# Redesigning a nanobody against a Parcubacteria TPR-repeat protein, one mutant at a time

The target is a TPR-repeat protein from the Parcubacteria group, and the binder is a nanobody. Residues are numbered sequentially along each chain shown, not by an antibody scheme.

Target sequence: MEHESTKEAIALNDKGNALYQLGNYQEAIKAYNEALKIDPKSVIVLNNKGNALRRMCCYMEMLEVCVEVINIDENNETARRNMAIAMPHLT

Starting nanobody: QVQLVESGGGSVQAGGSLRLSCAASGVTSGINLMGWFRQAPGKQREFVAAILIKSGSTYYADSVKGRFTITRDNAKNTMYLQMDSLKPEDTAVYYCNAYILLSLGRTEQYWGQGTQVTVSS

The two are predicted to dock like this:
Amino acid sequence: MEHESTKEAIALNDKGNALYQLGNYQEAIKAYNEALKIDPKSVIVLNNKGNALRRMCCYMEMLEVCVEVINIDENNETARRNMAIAMPHLT
Amino acid sequence: QVQLVESGGGSVQAGGSLRLSCAASGVTSGINLMGWFRQAPGKQREFVAAILIKSGSTYYADSVKGRFTITRDNAKNTMYLQMDSLKPEDTAVYYCNAYILLSLGRTEQYWGQGTQVTVSS
Repeated sequence: MEHESTKEAIALNDKGNALYQLGNYQEAIKAYNEALKIDPKSVIVLNNKGNALRRMCCYMEMLEVCVEVINIDENNETARRNMAIAMPHLT
Repeated sequence: QVQLVESGGGSVQAGGSLRLSCAASGVTSGINLMGWFRQAPGKQREFVAAILIKSGSTYYADSVKGRFTITRDNAKNTMYLQMDSLKPEDTAVYYCNAYILLSLGRTEQYWGQGTQVTVSS
């Protein structure tokens, strides 16, 4: 059921957040990616992934995440801010 | 394939204005973001301005805020950069850029040929 899948995605996002706080950004991204396999349009998880990519200076992948968020929620302030951070680094 | 063609470059005295255009052609339905970068002689290419195609939200480098305005005409698939209060430091080749979100989460960049802007004191 959709409710059970939502709980799984939340738990995976929570795992990613814990790894992020420990500074394990690559492993945090893996956990976020698992959550996104269950809930591909989660703006929350996409933005969390974007923040981890920023910490790793992965600006092209960060931009890809931001564009995906904007396609879901065109007025998302976090994604707009992250676009502004990533854009100067895309040469 | 997306093709980007810049126009509107030229020479102008400091304090003057120029308007750059970037026309997109080909398969443009996937374009999410368009923008301008510039490269002065001996320097790295730097970000100038960008616009989200669907929402119209804009982003500017600090060095051009308040002087440059990026706009779009979605009916013509054309983006514009209005450059006011030009300074000699704005002298560069200006490149139009587009980002396309492809299937499987890949993003591609497309670049125009560049148009020269020269600002003399």

Every structure and every verdict on binding below was computed; none was measured in a laboratory.

1. The first mutation was Tyr99Gln, in the binder's CDR3 loop, and it was predicted to weaken binding. The model could not place the starting nanobody reliably on the target, and it did no better with the mutant, so there are no trustworthy contacts to compare. One plausible reason is that glutamine gave up tyrosine's aromatic ring, which can cover far more nonpolar surface. The starting design remained the parent.

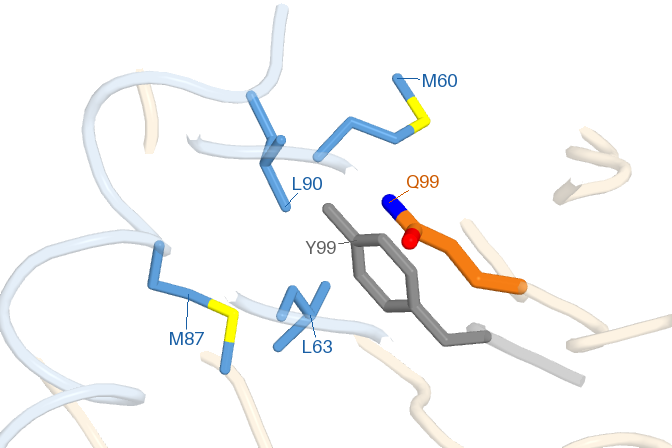
Tyr99Gln with the target's Met60, Leu63, Met87 and Leu90; the old side chain is gray, the new one orange and the target's residues blue. The close-ups each come from a single predicted structure, whose polar contacts are dashed; the discussion ignores those that don't recur across predictions.

2. The next mutant paired Leu52Val, in CDR2, with Leu104Gly, in CDR3. Together they were predicted to strengthen binding, and both were carried forward into a new parent. The parent had lacked a dependable pose, but in the mutant Val52 rested against the target's Ile70, a match of two nonpolar side chains. Gly104 had no lasting contact with the target. Trading a large leucine for glycine may have relieved crowding in the loop, but the pair was tested only together, so neither mutation can claim the gain.

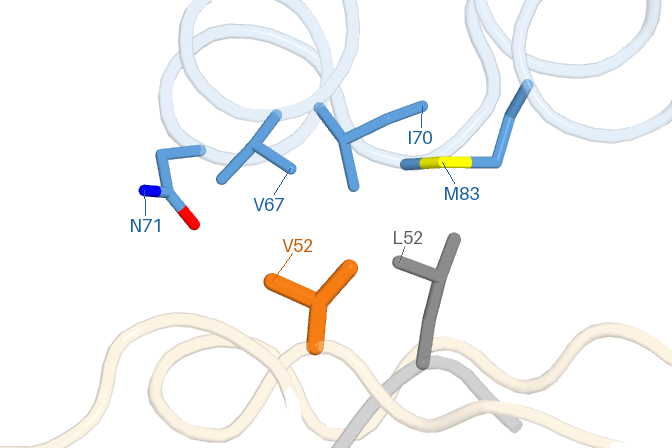
Leu52Val with the target's Val67, Ile70, Asn71 and Met83.

3. Two CDR3 mutations came next, Tyr99Phe and Leu101Ile. The pair was computed to be highly favorable, a large improvement, and both mutations joined the parent. Tyr99 had lain against the target's Met60, Leu63 and Leu90; Phe99 kept the first two and exchanged Leu90 for Glu64. At position 101, leucine had met only Glu64, while isoleucine also reached Val67. A likely reason is that both changes suited a largely nonpolar surface: phenylalanine keeps the ring without the polar hydroxyl, and isoleucine found a nonpolar neighbor. How the gain divides between them is unknown.

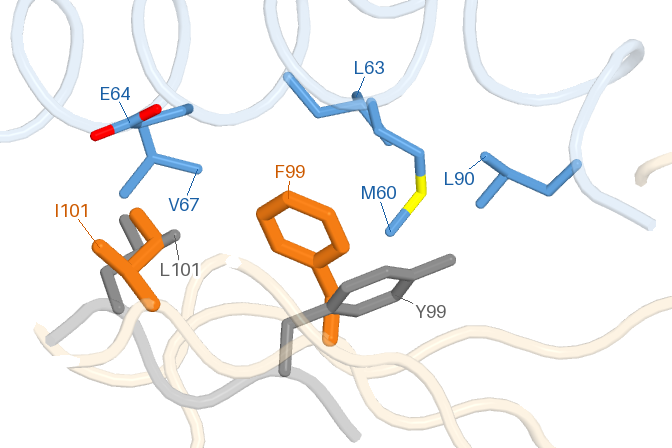
Tyr99Phe and Leu101Ile with the target's Met60, Leu63, Glu64, Val67 and Leu90.

4. Ser103Gly, also in CDR3, was predicted to be harmless, leaving binding about where it was. Neither the serine nor the glycine held a lasting contact with the target. That fits the flat result: a side chain that meets nothing has little to lose when it is removed. The parent kept Ser103.

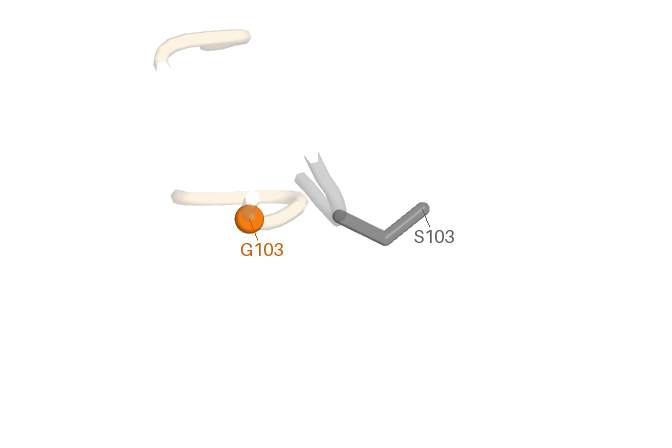
Ser103Gly, with no target residue close enough to be drawn.

5. Ser55Tyr put a large aromatic side chain into CDR2, and it was predicted to weaken binding severely. In the parent, Ser55 made only light contact with the target's Ile70, Asn71 and Glu74. With tyrosine there, the model no longer gave a dependable pose at all. The probable reason is size: a small residue sat close to the target here, and a bulky ring may not fit without pushing the binder away. The parent was unchanged.

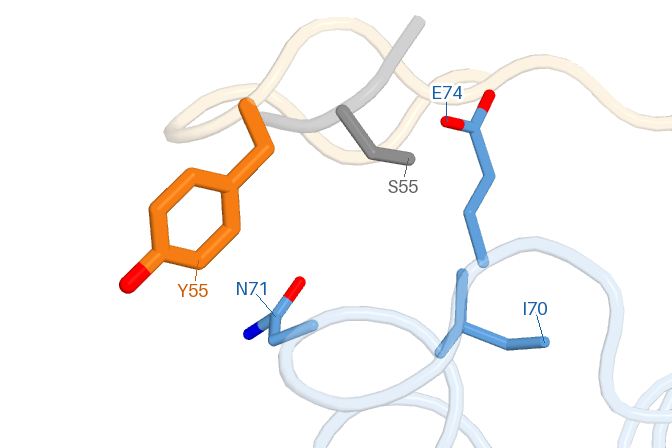
Ser55Tyr with the target's Ile70, Asn71 and Glu74.

6. Glu108Asp, in CDR3, shortened an acidic side chain by one carbon and was predicted to have almost no effect on binding. Neither residue had a stable contact with the target. The binder's Leu33 did pick up a contact with the target's Val67, but this brought no visible benefit. Since the negative charge was preserved and no contact was at stake, an even result is unsurprising. Glu108 stayed in the parent.

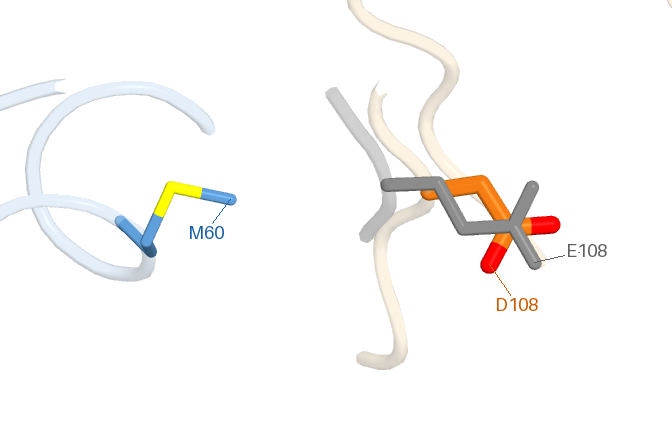
Glu108Asp with the target's Met60.

7. This mutant combined Asn32Asp, in CDR1, with Tyr59Lys, in CDR2, and it was predicted to destabilize the complex badly. Residue 32 grazed the target's Val67 before and after. Tyr59 had lain against the target's Arg80 and Met83; Lys59 still reached both and added Ala84. The number of neighbors therefore does not explain the loss, but their chemistry might: lysine replaced an aromatic ring with a positive charge beside a positively charged arginine. The two mutations were not separated here, and neither was kept.

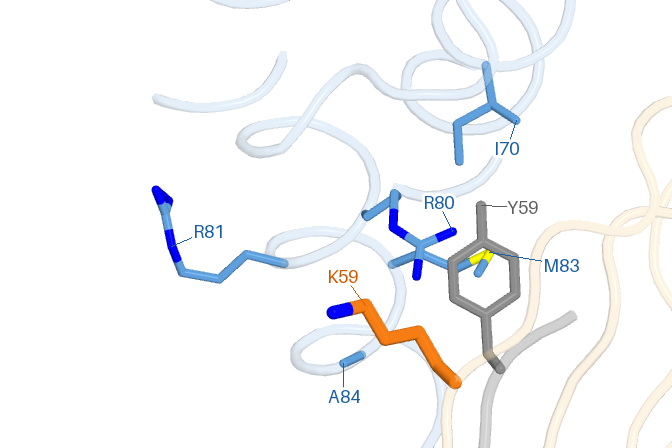
Tyr59Lys with the target's Ile70, Arg80, Arg81, Met83 and Ala84.

8. Ile101Ala and Thr107Ala trimmed two CDR3 side chains at once, and the mutant was predicted to bind less well. Ile101 had touched the target's Glu64 and Val67, but Ala101 kept only Glu64. Thr107 had rested on Glu64, whereas Ala107 merely brushed Met60. A new contact between the binder's Asn32 and the target's Val67 did not make up the difference. The likeliest reason is lost surface, since alanine is smaller than either residue it replaced. The parent kept Ile101 and Thr107.

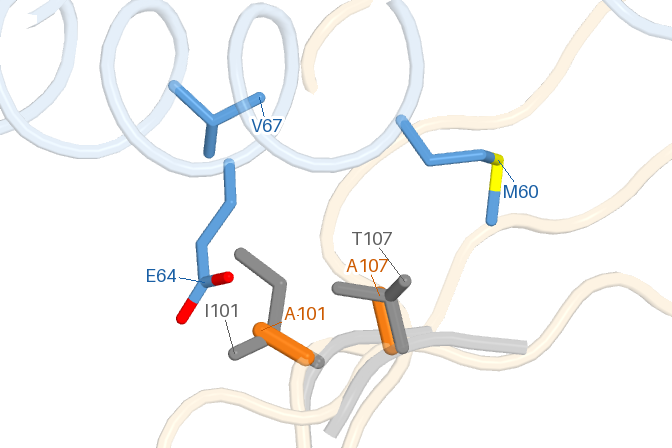
Ile101Ala and Thr107Ala with the target's Met60, Glu64 and Val67.

9. Two CDR2 mutations, Val52Ile and Ser55Ala, were tested together and predicted to leave binding essentially unchanged. Val52 had met only the target's Ile70, and the larger Ile52 also reached Val67 and Met83. Ala55 kept the same light contact with Ile70, Asn71 and Glu74 that serine had made. More nonpolar contact would normally look helpful, and the contacts do not show why it was not. Neither mutation was carried forward.

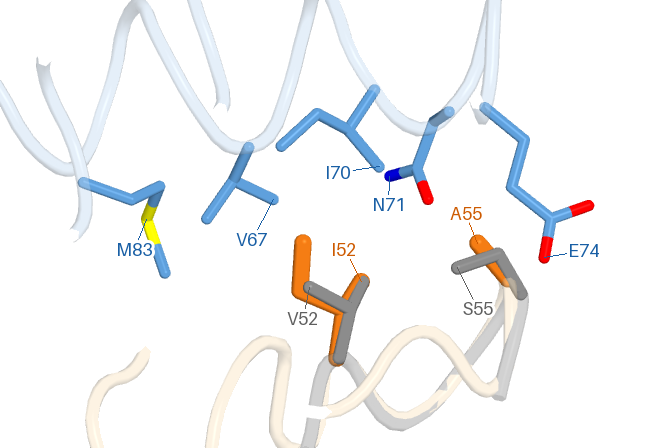
Val52Ile and Ser55Ala with the target's Val67, Ile70, Asn71, Glu74 and Met83.

10. Ser55Pro, in CDR2, was joined to Thr107Arg, in CDR3, and the pair was predicted to be neutral. Pro55 settled against the target's Ile70 and Glu74. Arg107 reached Met60, Glu61 and Glu64, and formed a salt bridge with Glu64, as a positive side chain can with a negative one. Meanwhile, the binder's Lys54 lost its contact with the target's Asn71. That loss may have offset the gains, though the pair cannot prove it. The parent stayed as it was.

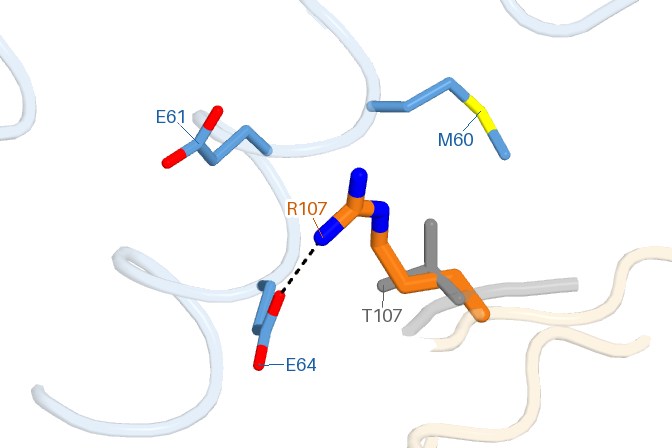
Thr107Arg with the target's Met60, Glu61 and Glu64.

11. Three mutations arrived together: Ile53Thr in CDR2, and Phe99Tyr and Glu108Asp in CDR3. The mutant was predicted to weaken binding. Residues 53 and 108 had no lasting contact with the target in either version, and Glu108Asp had already proved harmless alone in this parent. Tyr99 kept the target's Met60 and Leu63 but lost Glu64. Elsewhere, Thr107 gained a hydrogen bond to Glu64, while Gln109 lost its contact with Met60. The returning hydroxyl at position 99 is a reasonable suspect, being polar beside nonpolar neighbors, but Ile53Thr cannot be excluded.

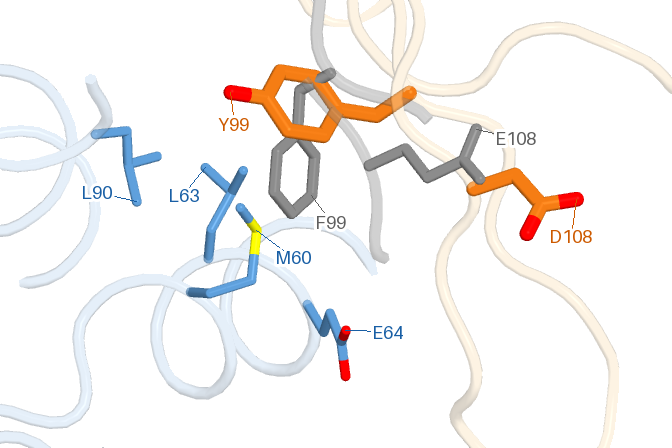
Phe99Tyr and Glu108Asp with the target's Met60, Leu63, Glu64 and Leu90.

12. Ser55Ala was now tried alone, and it was predicted to strengthen binding. It became part of the parent. Ser55 had only skimmed the target's Ile70, Asn71 and Glu74. In the mutant, the backbone of residue 55 made a hydrogen bond to Asn71, and the binder's Leu33 gained a contact with Val67. Alanine is small and lacks serine's polar hydroxyl, which may suit a spot beside Ile70. The same mutation had shown no benefit alongside Val52Ile, a hint that the larger residue at 52 was unhelpful.

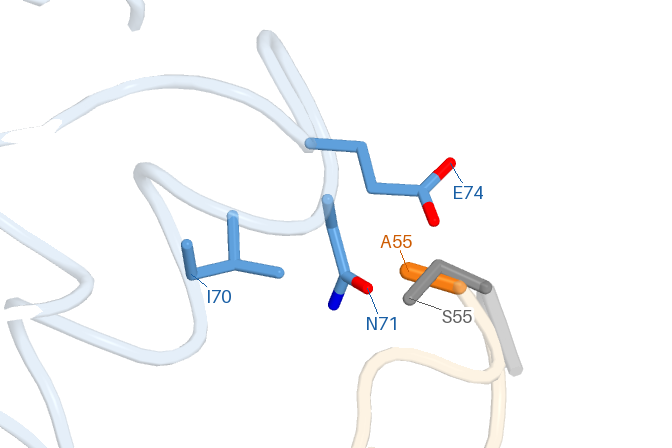
Ser55Ala with the target's Ile70, Asn71 and Glu74.

13. Thr28Val, in CDR1, and Glu108Leu, in CDR3, were predicted to be harmful as a pair. Neither position had a stable contact with the target before or after. Other contacts shifted: the binder's Phe99 gained the target's Leu90 but lost Glu64, Thr107 gained Met60, and Leu33 lost Val67. This mixed exchange does not clearly account for the decline. Both mutations swapped a polar or charged side chain for a nonpolar one where the target offered no partner, which may have mattered. The parent was kept.

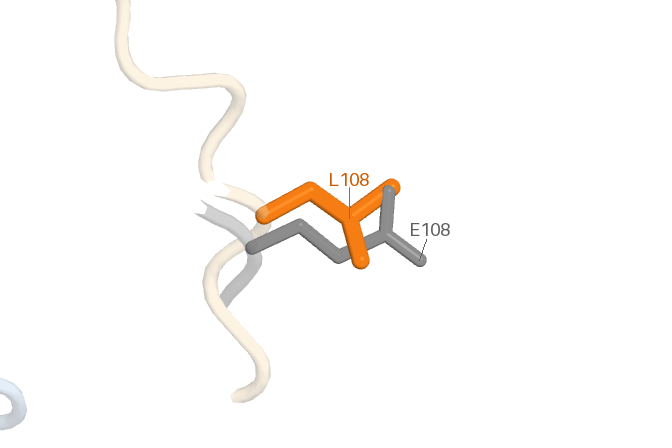
Glu108Leu, with no target residue close enough to be drawn.

14. Lys54Arg, in CDR2, was predicted to make no real difference. Lysine had lain against the target's Asn71, and arginine did the same. Both side chains are long and positively charged, so an even result makes sense. Lys54 remained in the parent.

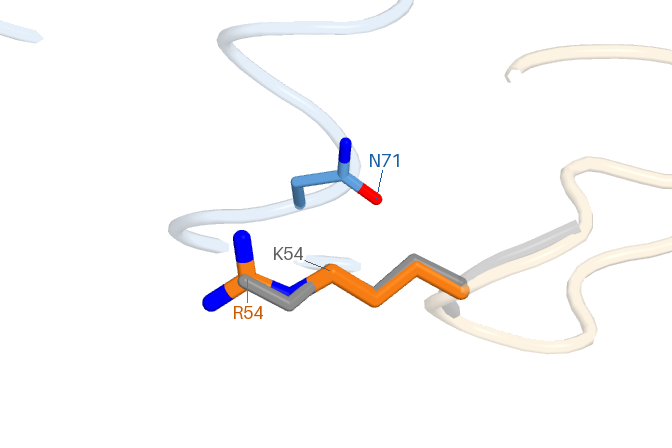
Lys54Arg with the target's Asn71.

15. Tyr59Lys, in CDR2, was paired with Phe99Leu, in CDR3, and the mutant was computed to be strongly unfavorable. Lys59 kept the target's Met83 and gained Ala84, but lost Arg80. Leu99 held on to Met60 alone, where Phe99 had also covered Leu63 and Glu64. A new contact between the binder's Val52 and Met83 was no remedy. Both mutations removed an aromatic ring, the probable common thread, although their separate costs remain unknown. Neither was adopted.

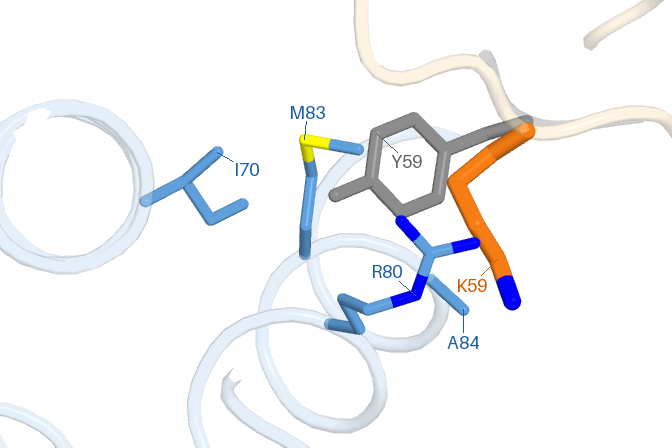
Tyr59Lys with the target's Ile70, Arg80, Met83 and Ala84.

16. This mutant carried Gly30Leu and Leu33Val in CDR1, plus Ser103Gly in CDR3. It was predicted to stabilize the complex, and all three mutations entered the parent. Leu30 had no lasting contact with the target. Leu33 had touched the target's Leu63, Val67, Met83 and Met87, whereas Val33 kept only Met83. Gly103 lightly met Glu64. The binder's Phe99 gained Met87 and Leu90 and its Phe37 gained Thr91, while Phe99 and Thr107 let go of Glu64 and Ala50 let go of Met87. Perhaps the smaller valine left room for Phe99 to reach more nonpolar surface, but the three mutations were never separated in this parent.

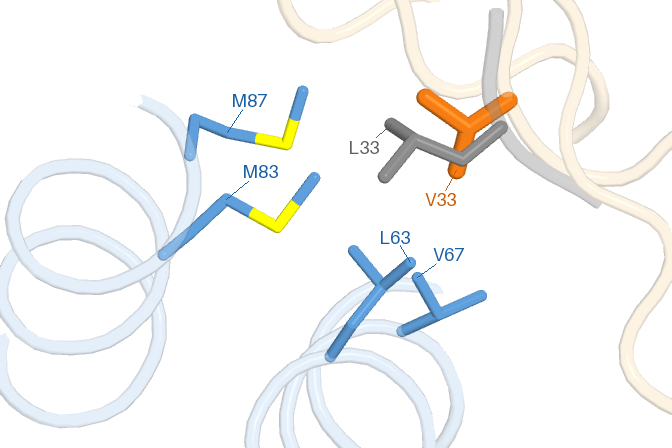
Leu33Val with the target's Leu63, Val67, Met83 and Met87.

17. Asn32Leu in CDR1, Tyr59Gly in CDR2 and Arg106His in CDR3 were tested together, and the mutant was predicted to bind more weakly. Leu32 grazed the target's Val67 just as asparagine had. Gly59 only skimmed Met83, whereas Tyr59 had covered Arg80 and Met83. His106 lost a light contact with Glu64. Val33, Ala50 and Val52 found new neighbors, but Val33 lost Met83, Phe37 lost Leu90 and Ile101 lost Glu64. Glycine has no side chain to replace tyrosine's ring, a plausible part of the cost, though three mutations share the result.

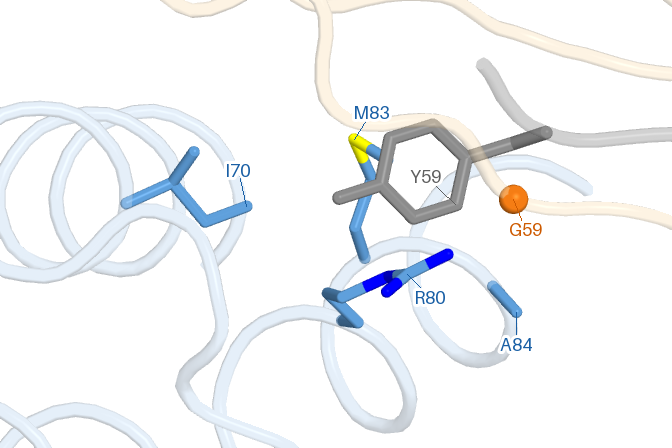
Tyr59Gly with the target's Ile70, Arg80, Met83 and Ala84.

18. Thr28Val, in CDR1, and Lys54Arg, in CDR2, were predicted to weaken binding by a large margin. Residue 28 had no stable contact with the target in either version, and Arg54 lay against Asn71 as Lys54 had. The binder's Gln109 gained Met60, while its Phe37 lost Leu90. Nothing in these contacts accounts for so large a drop. Lys54Arg had been harmless alone in an earlier parent, which casts some suspicion on Thr28Val.

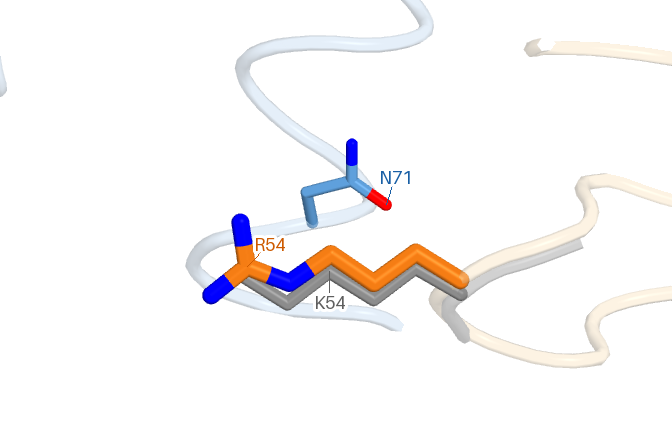
Lys54Arg with the target's Asn71.

19. The last mutant joined Asn32Asp, in CDR1, to Lys54Arg, in CDR2, and was predicted to be harmless. Asp32 still skimmed the target's Val67, and Arg54 still rested on Asn71, so the contacts barely changed, in keeping with the result. Lys54Arg was thus tolerated in the same parent that had fared so badly when Thr28Val came with it. Neither mutation was adopted.

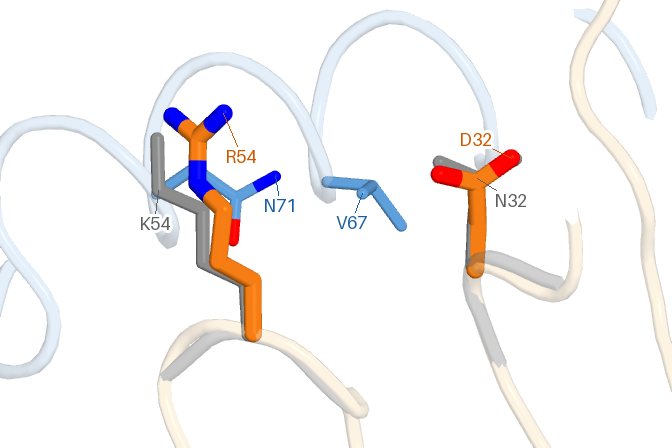
Lys54Arg and Asn32Asp with the target's Val67 and Asn71.

The best design was therefore the parent set by mutant 16. It carries Gly30Leu, Leu33Val, Leu52Val, Ser55Ala, Tyr99Phe, Leu101Ile, Ser103Gly and Leu104Gly, and is predicted to bind far better than the starting nanobody, with a pose the model now places confidently.

Final nanobody: QVQLVESGGGSVQAGGSLRLSCAASGVTSLINVMGWFRQAPGKQREFVAAIVIKAGSTYYADSVKGRFTITRDNAKNTMYLQMDSLKPEDTAVYYCNAFIILGGGRTEQYWGQGTQVTVSS

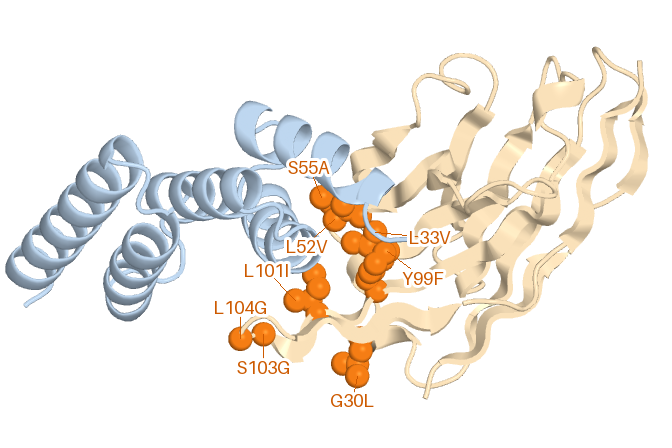
The whole final complex, with the target in pale blue, the binder in pale orange and the side chains that differ from the start as orange spheres.

**What this target wants from a binder**

The predictions favor a nonpolar center framed by a few polar contacts. The binder's position 99 appears to want phenylalanine, which in the final model covers the target's Met60, Leu63, Met87 and Leu90. Glutamine did worse there, and mutants carrying tyrosine or leucine also lost ground, though alongside other changes. Position 101 favors a branched nonpolar side chain such as isoleucine, against Glu64 and Val67; the mutant that cut it to alanine also changed position 107.

In CDR2, the predictions favor keeping Tyr59 against Arg80 and Met83, since every mutant with lysine or glycine there fell, always in company. Position 55 wants something small: alanine helped by itself, while tyrosine was very damaging. Valine at 52 meets Ile70 well, and isoleucine showed no advantage. Position 54 accepts either lysine or arginine beside Asn71. In CDR1, valine at 33 belongs to the best design, but its own share of the gain is unproven.

Polar contacts complete the picture. The backbones of Gly104 and Gly105 hydrogen-bond to Glu64, and the side chain of Gln109 bonds to the backbone of Leu90. The framework's Phe37, Phe47 and Trp111 add nonpolar cover around Met87, Pro88, Leu90 and Thr91.

The predictions advise against bulk at 55, lysine at 59 and the loss of the ring at 99. They also counsel caution at positions that touch nothing: mutants with Thr28Val declined twice, for reasons the contacts do not reveal.